The binder, a nanobody, covers a surface of helix, strand and loop on its target, elongation factor 1-beta from the TACK group of archaea. This surface mixes acidic side chains with hydrophobic ones, a few small or polar residues and an arginine.

Target sequence: MGKIGMVFRAILDGERKAIDIVKELKEKLGGLEVEVADYREEPIGFGVSQLMIFLVGPDNEDVSDRVEQILGETKGISSFELDRISRI

Starting binder: QVQLVESGGGVVQPGRSLRLSCAASGFTLEYHDMGWYRQAPGKQRELVASIRKQSGKTNYADSVKGRFTISRDNSKNTMYLQMNSLKPEDTAVYYCAKIVRYSNTGLDYYWGQGTQVTVSS

Modelled complex:
């Protein structure tokens, strides 16, 4: 019943602006009751950035699977990992 | 970085029990699909038991149902395999795995180093 917070670290390939990626994620995740609560872009060297994405959604493993699928299908993200997760 | 360290293997007589442990670091075990796999000499690695992220729903290979129990202790970030009524056919190297189902690089597993279980009279 409760909610979880998930922080993903995504490595961007430089083909798209972070704000455009986040806009797409908000659209796709909205149908899952998953909110993009915040995001931060940080340069990590050599023209590459990482995007920290803060998500809040249902504590449901099928929803979590769909979030990861959406991230994996999103152009502009070359890789990602779940950095932090907690109940809230 | 993801690390998985198995322990608890050994040599035991048929009918005896062993408990395997998999200590995880670099991620929160509760929020990832996890499994125990085994590989006997000359055979392919096979799933023994799995535990679903979040809900903790379990699944077992037919050959171990009723004898093996997968569990986790989220406060210790550790997964377990209780192996009862061991048979010589259970002899194998046992691996814990973090199952990665979605990524932009495809489906992957993170493996531990393995722990040997030998069941012989």

All structures and binding changes here are computed by a model, and none is measured. Numbering runs sequentially along each chain, with no antibody scheme applied. CDR1, CDR2 and CDR3 are the binder's three recognition loops. Each variant is made from, and compared with, the best design so far, which at first is the starting binder.

## Variant 1: position 53

What does K to Y at position 53, in CDR2, do to affinity for the target?

Prediction: It lowers it. Binder K53 rests against target E61 and forms a salt bridge with D65. The tyrosine variant cannot be placed reliably on the target, so its contacts are unknown, but losing a positive charge beside these acids is a likely cause. K53 stays.

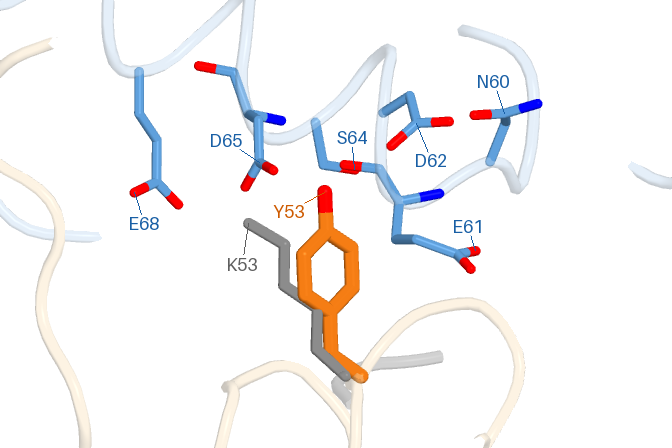
K to Y at position 53, laid onto the earlier pose, with the old side chain gray, the new one orange and target residues, including E61 and D65, blue. In every panel, a dashed line is a polar contact in that particular model; the text counts only contacts that most of the models share.

## Variant 2: position 31

If you try Y to H at position 31, in CDR1, what do you anticipate for binding?

Prediction: A decline. Binder Y31 lies against target I85 and hydrogen-bonds to R87. Histidine leaves the binding geometry uncertain; its smaller, more polar ring may cover the isoleucine less well. The substitution is dropped.

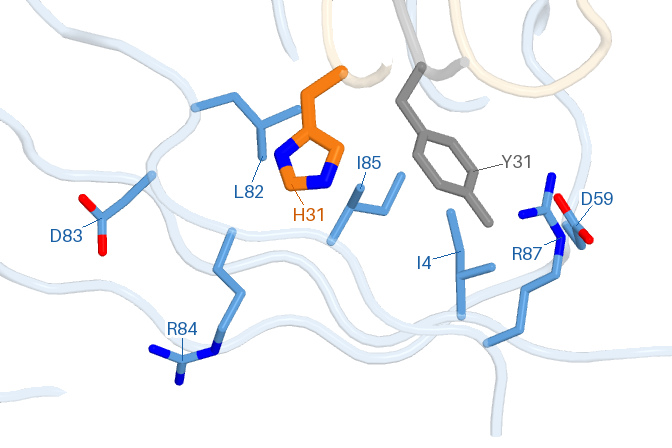
Y to H at position 31, near target I4, I85 and R87.

## Variant 3: position 55

True or false: with S to G at position 55, in CDR2, the binder outperforms the best design so far?

Prediction: False, the two roughly tie. Binder S55 hydrogen-bonds to target E61, and glycine does so through its backbone, which may make the hydroxyl dispensable. Binder R52 stops packing against E61, at no evident cost. Serine is retained.

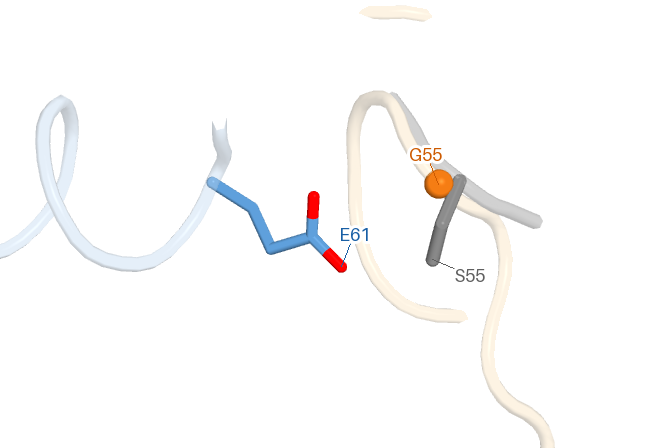
S to G at position 55, beside target E61.

## Variant 4: position 54

How would you characterise binding after Q to N at position 54, in CDR2?

Prediction: Impaired. Binder Q54 hydrogen-bonds to target D59 and S64 while lying against E61. No dependable pose emerges with asparagine, which has the same amide but is one carbon shorter and may not reach both partners. Q54 stays.

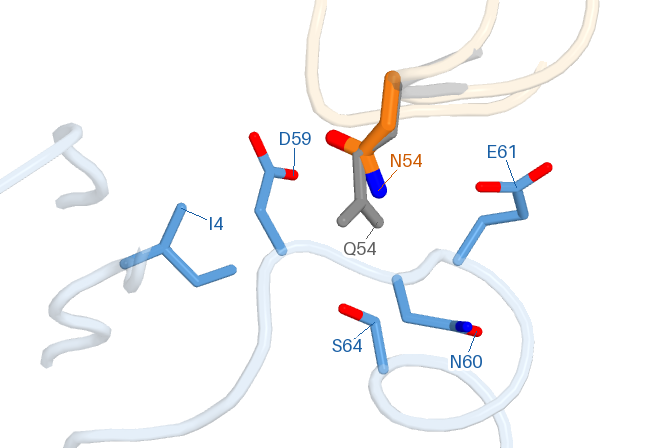
Q to N at position 54, laid onto the earlier pose, with target D59, E61 and S64.

## Variant 5: positions 31, 102 and 104

What happens to affinity with Y to H at position 31, plus Y to H at position 102 and N to Q at position 104 in CDR3?

Prediction: It falls. Before the change, binder Y31 engages target I85 and R87, binder Y102 only grazes target F80, and binder N104 has no lasting contact. The variant's own contacts are uncertain. H31 is unfavorable alone and could account for the decline, so the CDR3 substitutions cannot be judged. None is kept.

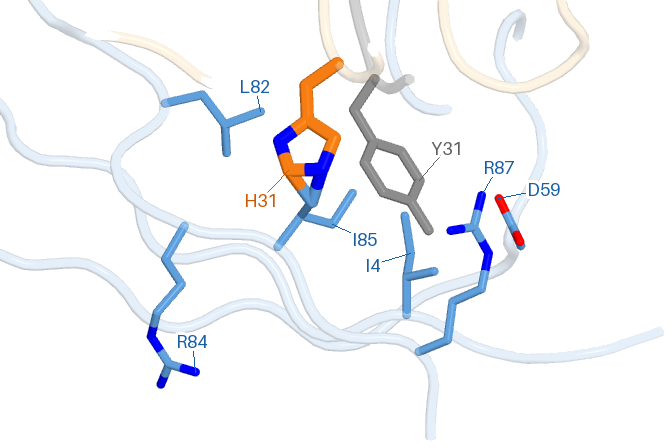
Y to H at position 31, with target L82, I85 and R87.

## Variant 6: position 31

What would you expect for binding from Y to W at position 31?

Prediction: A large improvement. Binder W31 gives up tyrosine's hydrogen bond to target R87 and instead packs against I4, I85 and R87. Covering this patch with a broad, largely nonpolar ring appears to be worth more than the hydrogen bond. This variant becomes the best design so far.

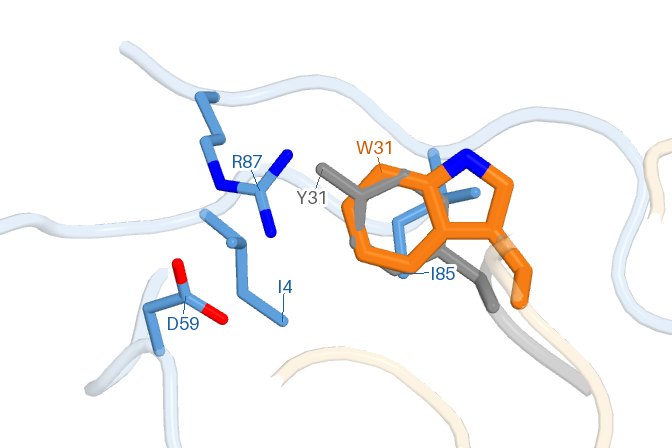
Y to W at position 31, among target I4, I85 and R87.

## Variant 7: position 53

True or false: K to H at position 53 binds the target better than the best design so far?

Prediction: False, it does far worse. Binder K53 pairs with target D65 and leans on E61, whereas the histidine variant has no trustworthy pose. Histidine, like tyrosine, is mostly uncharged at neutral pH, so both results suggest a need for positive charge here. K53 stays.

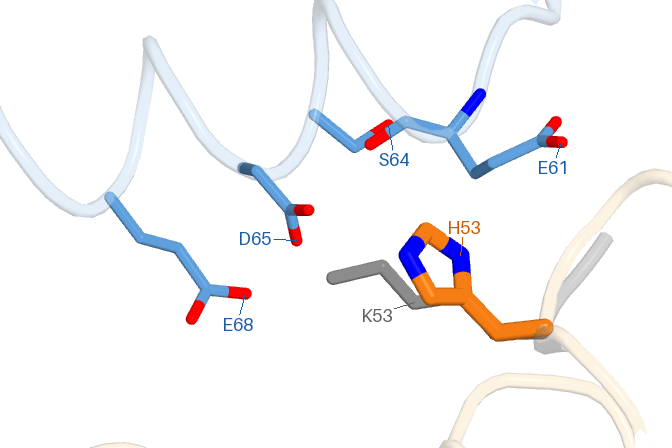
K to H at position 53, laid onto the earlier pose, with target E61, D65 and E68.

## Variant 8: positions 31, 55 and 104

How would you describe binding after W to F at position 31, S to A at position 55 and N to H at position 104?

Prediction: Essentially unchanged. Binder F31 still covers target I85 and R87 but loses I4. Binder A55 merely brushes target E61, where serine makes a hydrogen bond. Binder H104, unlike the asparagine, settles against target G72 and hydrogen-bonds to its backbone. Gains and losses may cancel, though their separate effects are unknown. The set is not adopted.

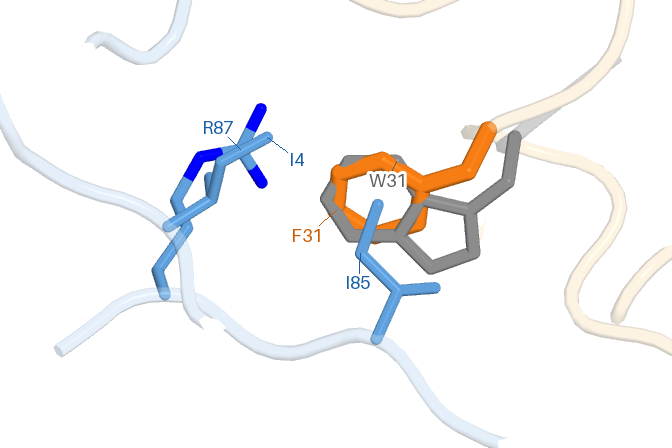
W to F at position 31, with target I4, I85 and R87.

## Variant 9: position 30

What does E to S at position 30, in CDR1, do to affinity?

Prediction: It lowers it sharply. Binder E30 forms a salt bridge with target R87, the basic residue of this largely acidic site. The model cannot settle on a pose with serine, which is short and neutral. The charge pair is probably an important anchor, and E30 stays.

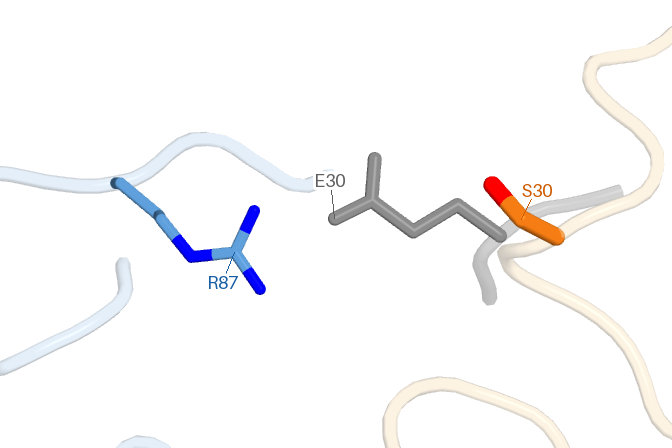
E to S at position 30, beside target R87.

## Variant 10: position 55

If you try S to D at position 55, how do you expect binding to respond?

Prediction: With a steep decline. Binder S55 hydrogen-bonds to target E61; with aspartate, the interface is uncertain. Since glycine is tolerated here, repulsion from E61 is a likelier cause than loss of the hydroxyl. S55 stays.

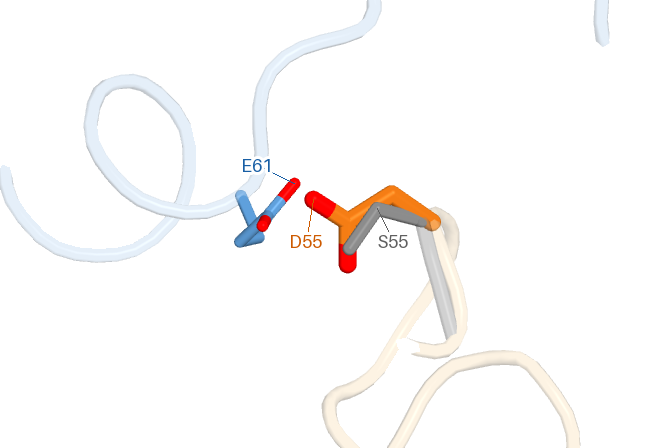
S to D at position 55, laid onto the earlier pose, beside target E61.

## Variant 11: position 32

True or false: H to F at position 32, in CDR1, beats the best design so far in binding?

Prediction: True. Binder H32 has no consistent contact, while F32 lightly touches target L82. A nonpolar ring plausibly suits a leucine neighbor, though so faint a contact does not fully explain the gain. The best design so far now carries W31 and F32.

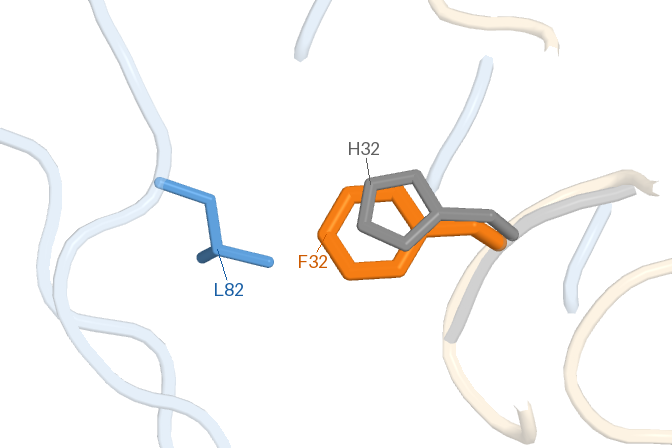
H to F at position 32, near target L82.

## Variant 12: position 52

How would you characterise binding after R to Y at position 52, in CDR2?

Prediction: Severely impaired. Binder R52 forms salt bridges with target D62 and D65 and rests on E61. The tyrosine variant cannot be positioned with confidence. A neutral ring presumably cannot replace arginine's charge in this acidic cluster, and R52 stays.

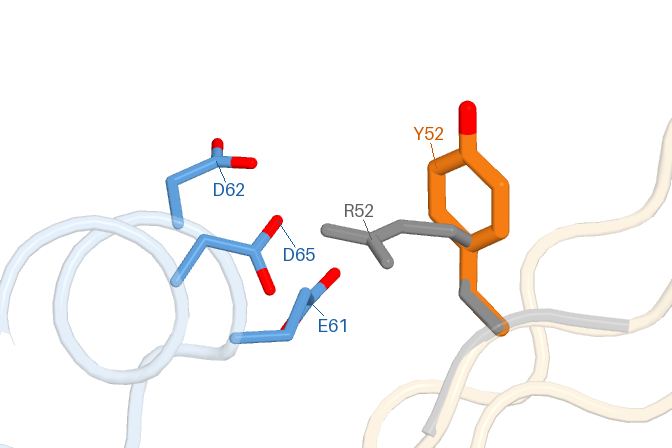
R to Y at position 52, laid onto the earlier pose, with target E61, D62 and D65.

## Variant 13: position 54

How does Q to L at position 54 affect affinity?

Prediction: It reduces it. Binder L54 still lies against target E61 but lacks glutamine's hydrogen bonds to D59 and S64. Elsewhere, binder F32 packs against target L82 and binder K53 gains a hydrogen bond to target S64, while binder W31 loses target I4. The new contacts apparently do not make up for the lost ones. Q54 stays.

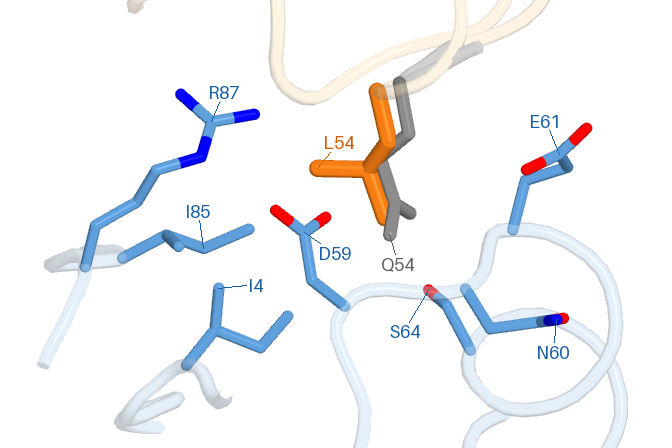
Q to L at position 54, with target D59, E61 and S64.

## Variant 14: positions 54, 55 and 103

What do you anticipate for binding from Q to F at position 54, S to H at position 55 and, in CDR3, S to I at position 103?

Prediction: A large decline. Binder Q54 and S55 supply hydrogen bonds to target D59, S64 and E61, while binder S103 just skims target F80. The variant has no reliable pose. Bulky rings may disrupt the polar contacts of CDR2, but no single substitution can be blamed. All are dropped.

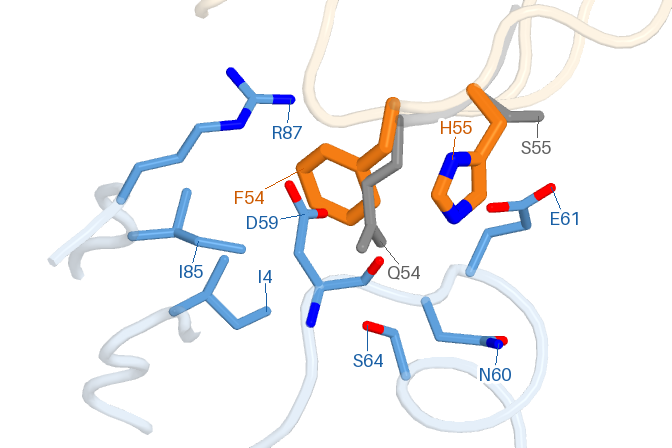
Q to F at position 54 and S to H at position 55, laid onto the earlier pose, near target D59, E61 and S64.

## Variant 15: position 57

True or false: K to N at position 57, in CDR2, outperforms the best design so far in binding?

Prediction: False, it underperforms. Both side chains make only glancing contact with target E61, so the contacts do not explain the result. Lysine may offer longer-range attraction to the acidic surface. K57 stays.

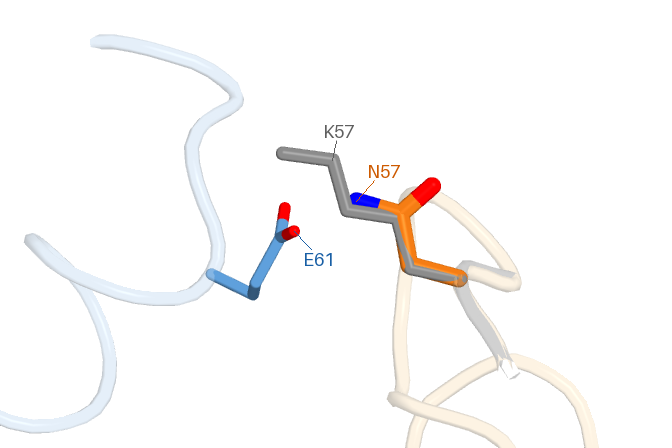
K to N at position 57, near target E61.

## Variant 16: position 54

How would you describe binding after Q to G at position 54?

Prediction: Greatly impaired. Glycine removes the side chain that links target D59 and S64 and rests on E61, and the resulting pose is uncertain. Taken with asparagine and leucine, this suggests that both the reach and the polar tip of glutamine matter. Q54 stays.

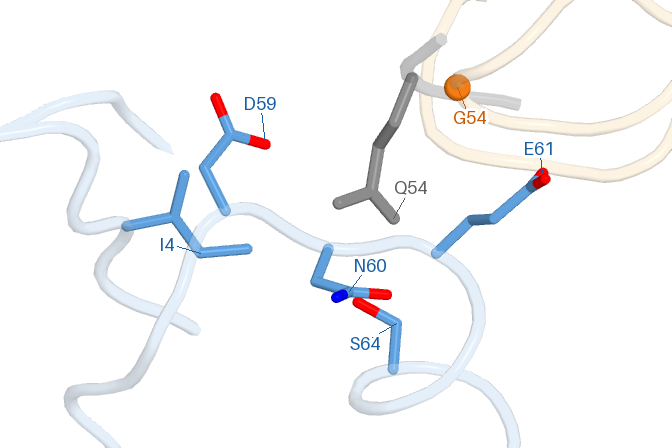
Q to G at position 54, with target D59, E61 and S64.

## Variant 17: positions 31, 102 and 104

What do W to F at position 31, Y to R at position 102 and N to K at position 104 together do to affinity?

Prediction: They raise it. In the best design so far, binder Y102 lies against target E81. R102 keeps that packing and adds a salt bridge to E81 and a backbone-to-backbone hydrogen bond with target F80. Binder K104 rests on target G72, as N104 by now does, and binder F31 holds target I85 and R87 but loses I4. Elsewhere, binder F32 settles against target L82, and binder R52 loses its bridge to target D62.

The new bonds at position 102 are a plausible source of the gain, but no variant isolates them. All three substitutions are carried forward.

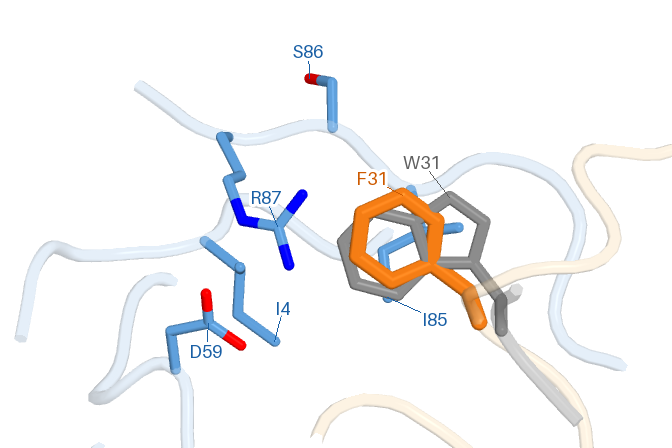
W to F at position 31, near target I4, I85 and R87.

## Variant 18: positions 57, 102 and 104

If you combine K to R at position 57, R to F at position 102 and K to R at position 104, what do you expect for binding?

Prediction: A decline. Binder F102 and R104 make no stable contacts, giving up those with target F80, E81 and G72, and binder R101 comes away from target E68 and F80. Binder R57 bridges to target E61, where K57 now has no steady contact, and binder R52 regains its bridge to target D62. The CDR3 losses seem to outweigh these CDR2 gains. None of the substitutions is kept.

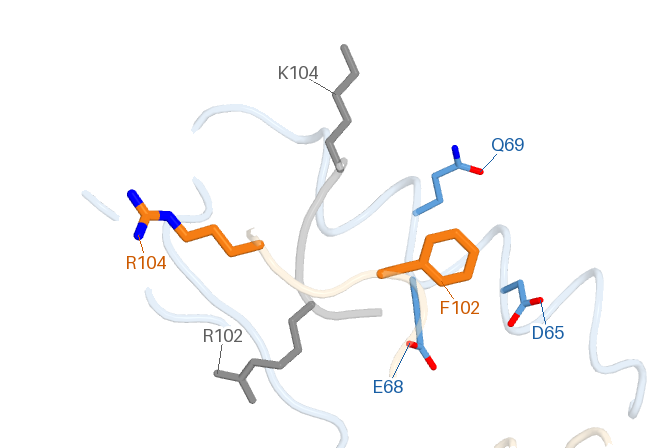
R to F at position 102 and K to R at position 104, with the old binder laid onto the new pose, near target D65, E68 and Q69.

## Variant 19: position 104

True or false: K to S at position 104 binds more strongly than the best design so far?

Prediction: False, the two are about level. Binder S104 sits against target G72 as lysine does, suggesting that this contact needs neither length nor charge. K104 is retained.

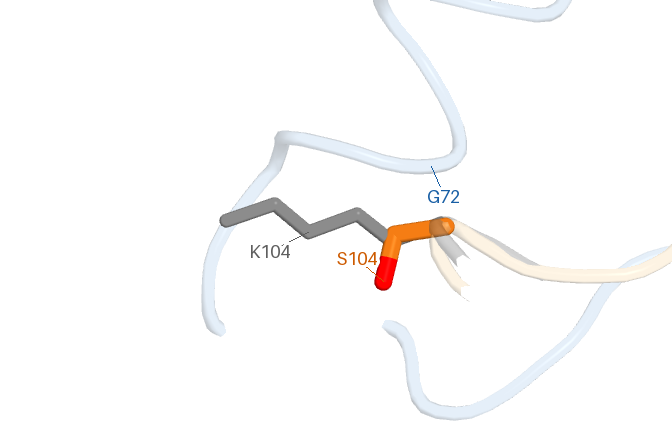
K to S at position 104, beside target G72.

## The overall best design

Variant 17 is the overall best, with predicted binding far better than that of the starting binder. Its net substitutions are Y to F at position 31, H to F at position 32, Y to R at position 102 and N to K at position 104, and its interface is modelled with confidence.

Final binder: QVQLVESGGGVVQPGRSLRLSCAASGFTLEFFDMGWYRQAPGKQRELVASIRKQSGKTNYADSVKGRFTISRDNSKNTMYLQMNSLKPEDTAVYYCAKIVRRSKTGLDYYWGQGTQVTVSS

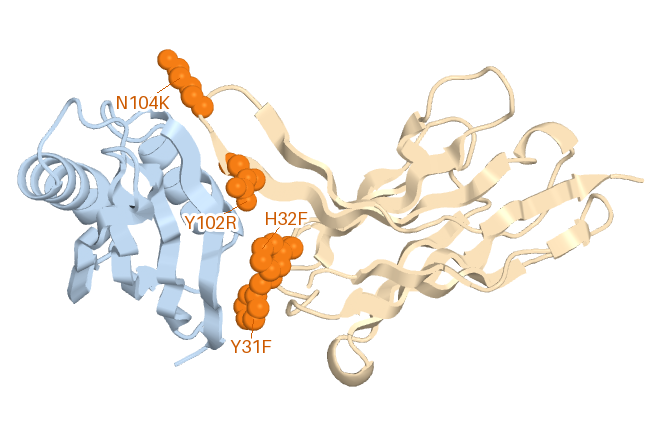
The whole final complex, with the target pale blue, the binder pale orange and the side chains that differ from the start as orange spheres.

## What this target wants from a binder

The predictions favor positive charge in CDR2, facing the target's acidic helix. In the final design, binder R52 and K53 both pair with target D65, and K53 also reaches E68. Binder position 54 does best with glutamine, which spans target D59 and S64. Position 55 accepts a small neutral residue, and position 57 prefers lysine to asparagine.

In CDR1, the predictions favor glutamate at position 30, opposite target R87, and hydrophobic rings at 31 and 32, over target I85, R87 and L82. Tryptophan at 31 helps on its own, whereas phenylalanine there is tested only in combinations. In CDR3, the favored arrangement has binder R101 against target E68 and F80, and binder R102 bonded to target F80 and E81, though neither is tested alone. Position 104 is more permissive.

The changes to avoid, by these predictions, are neutral replacements at binder positions 30, 52 and 53, histidine at 31, a shorter or nonpolar side chain at 54, and an acid at 55 beside target E61.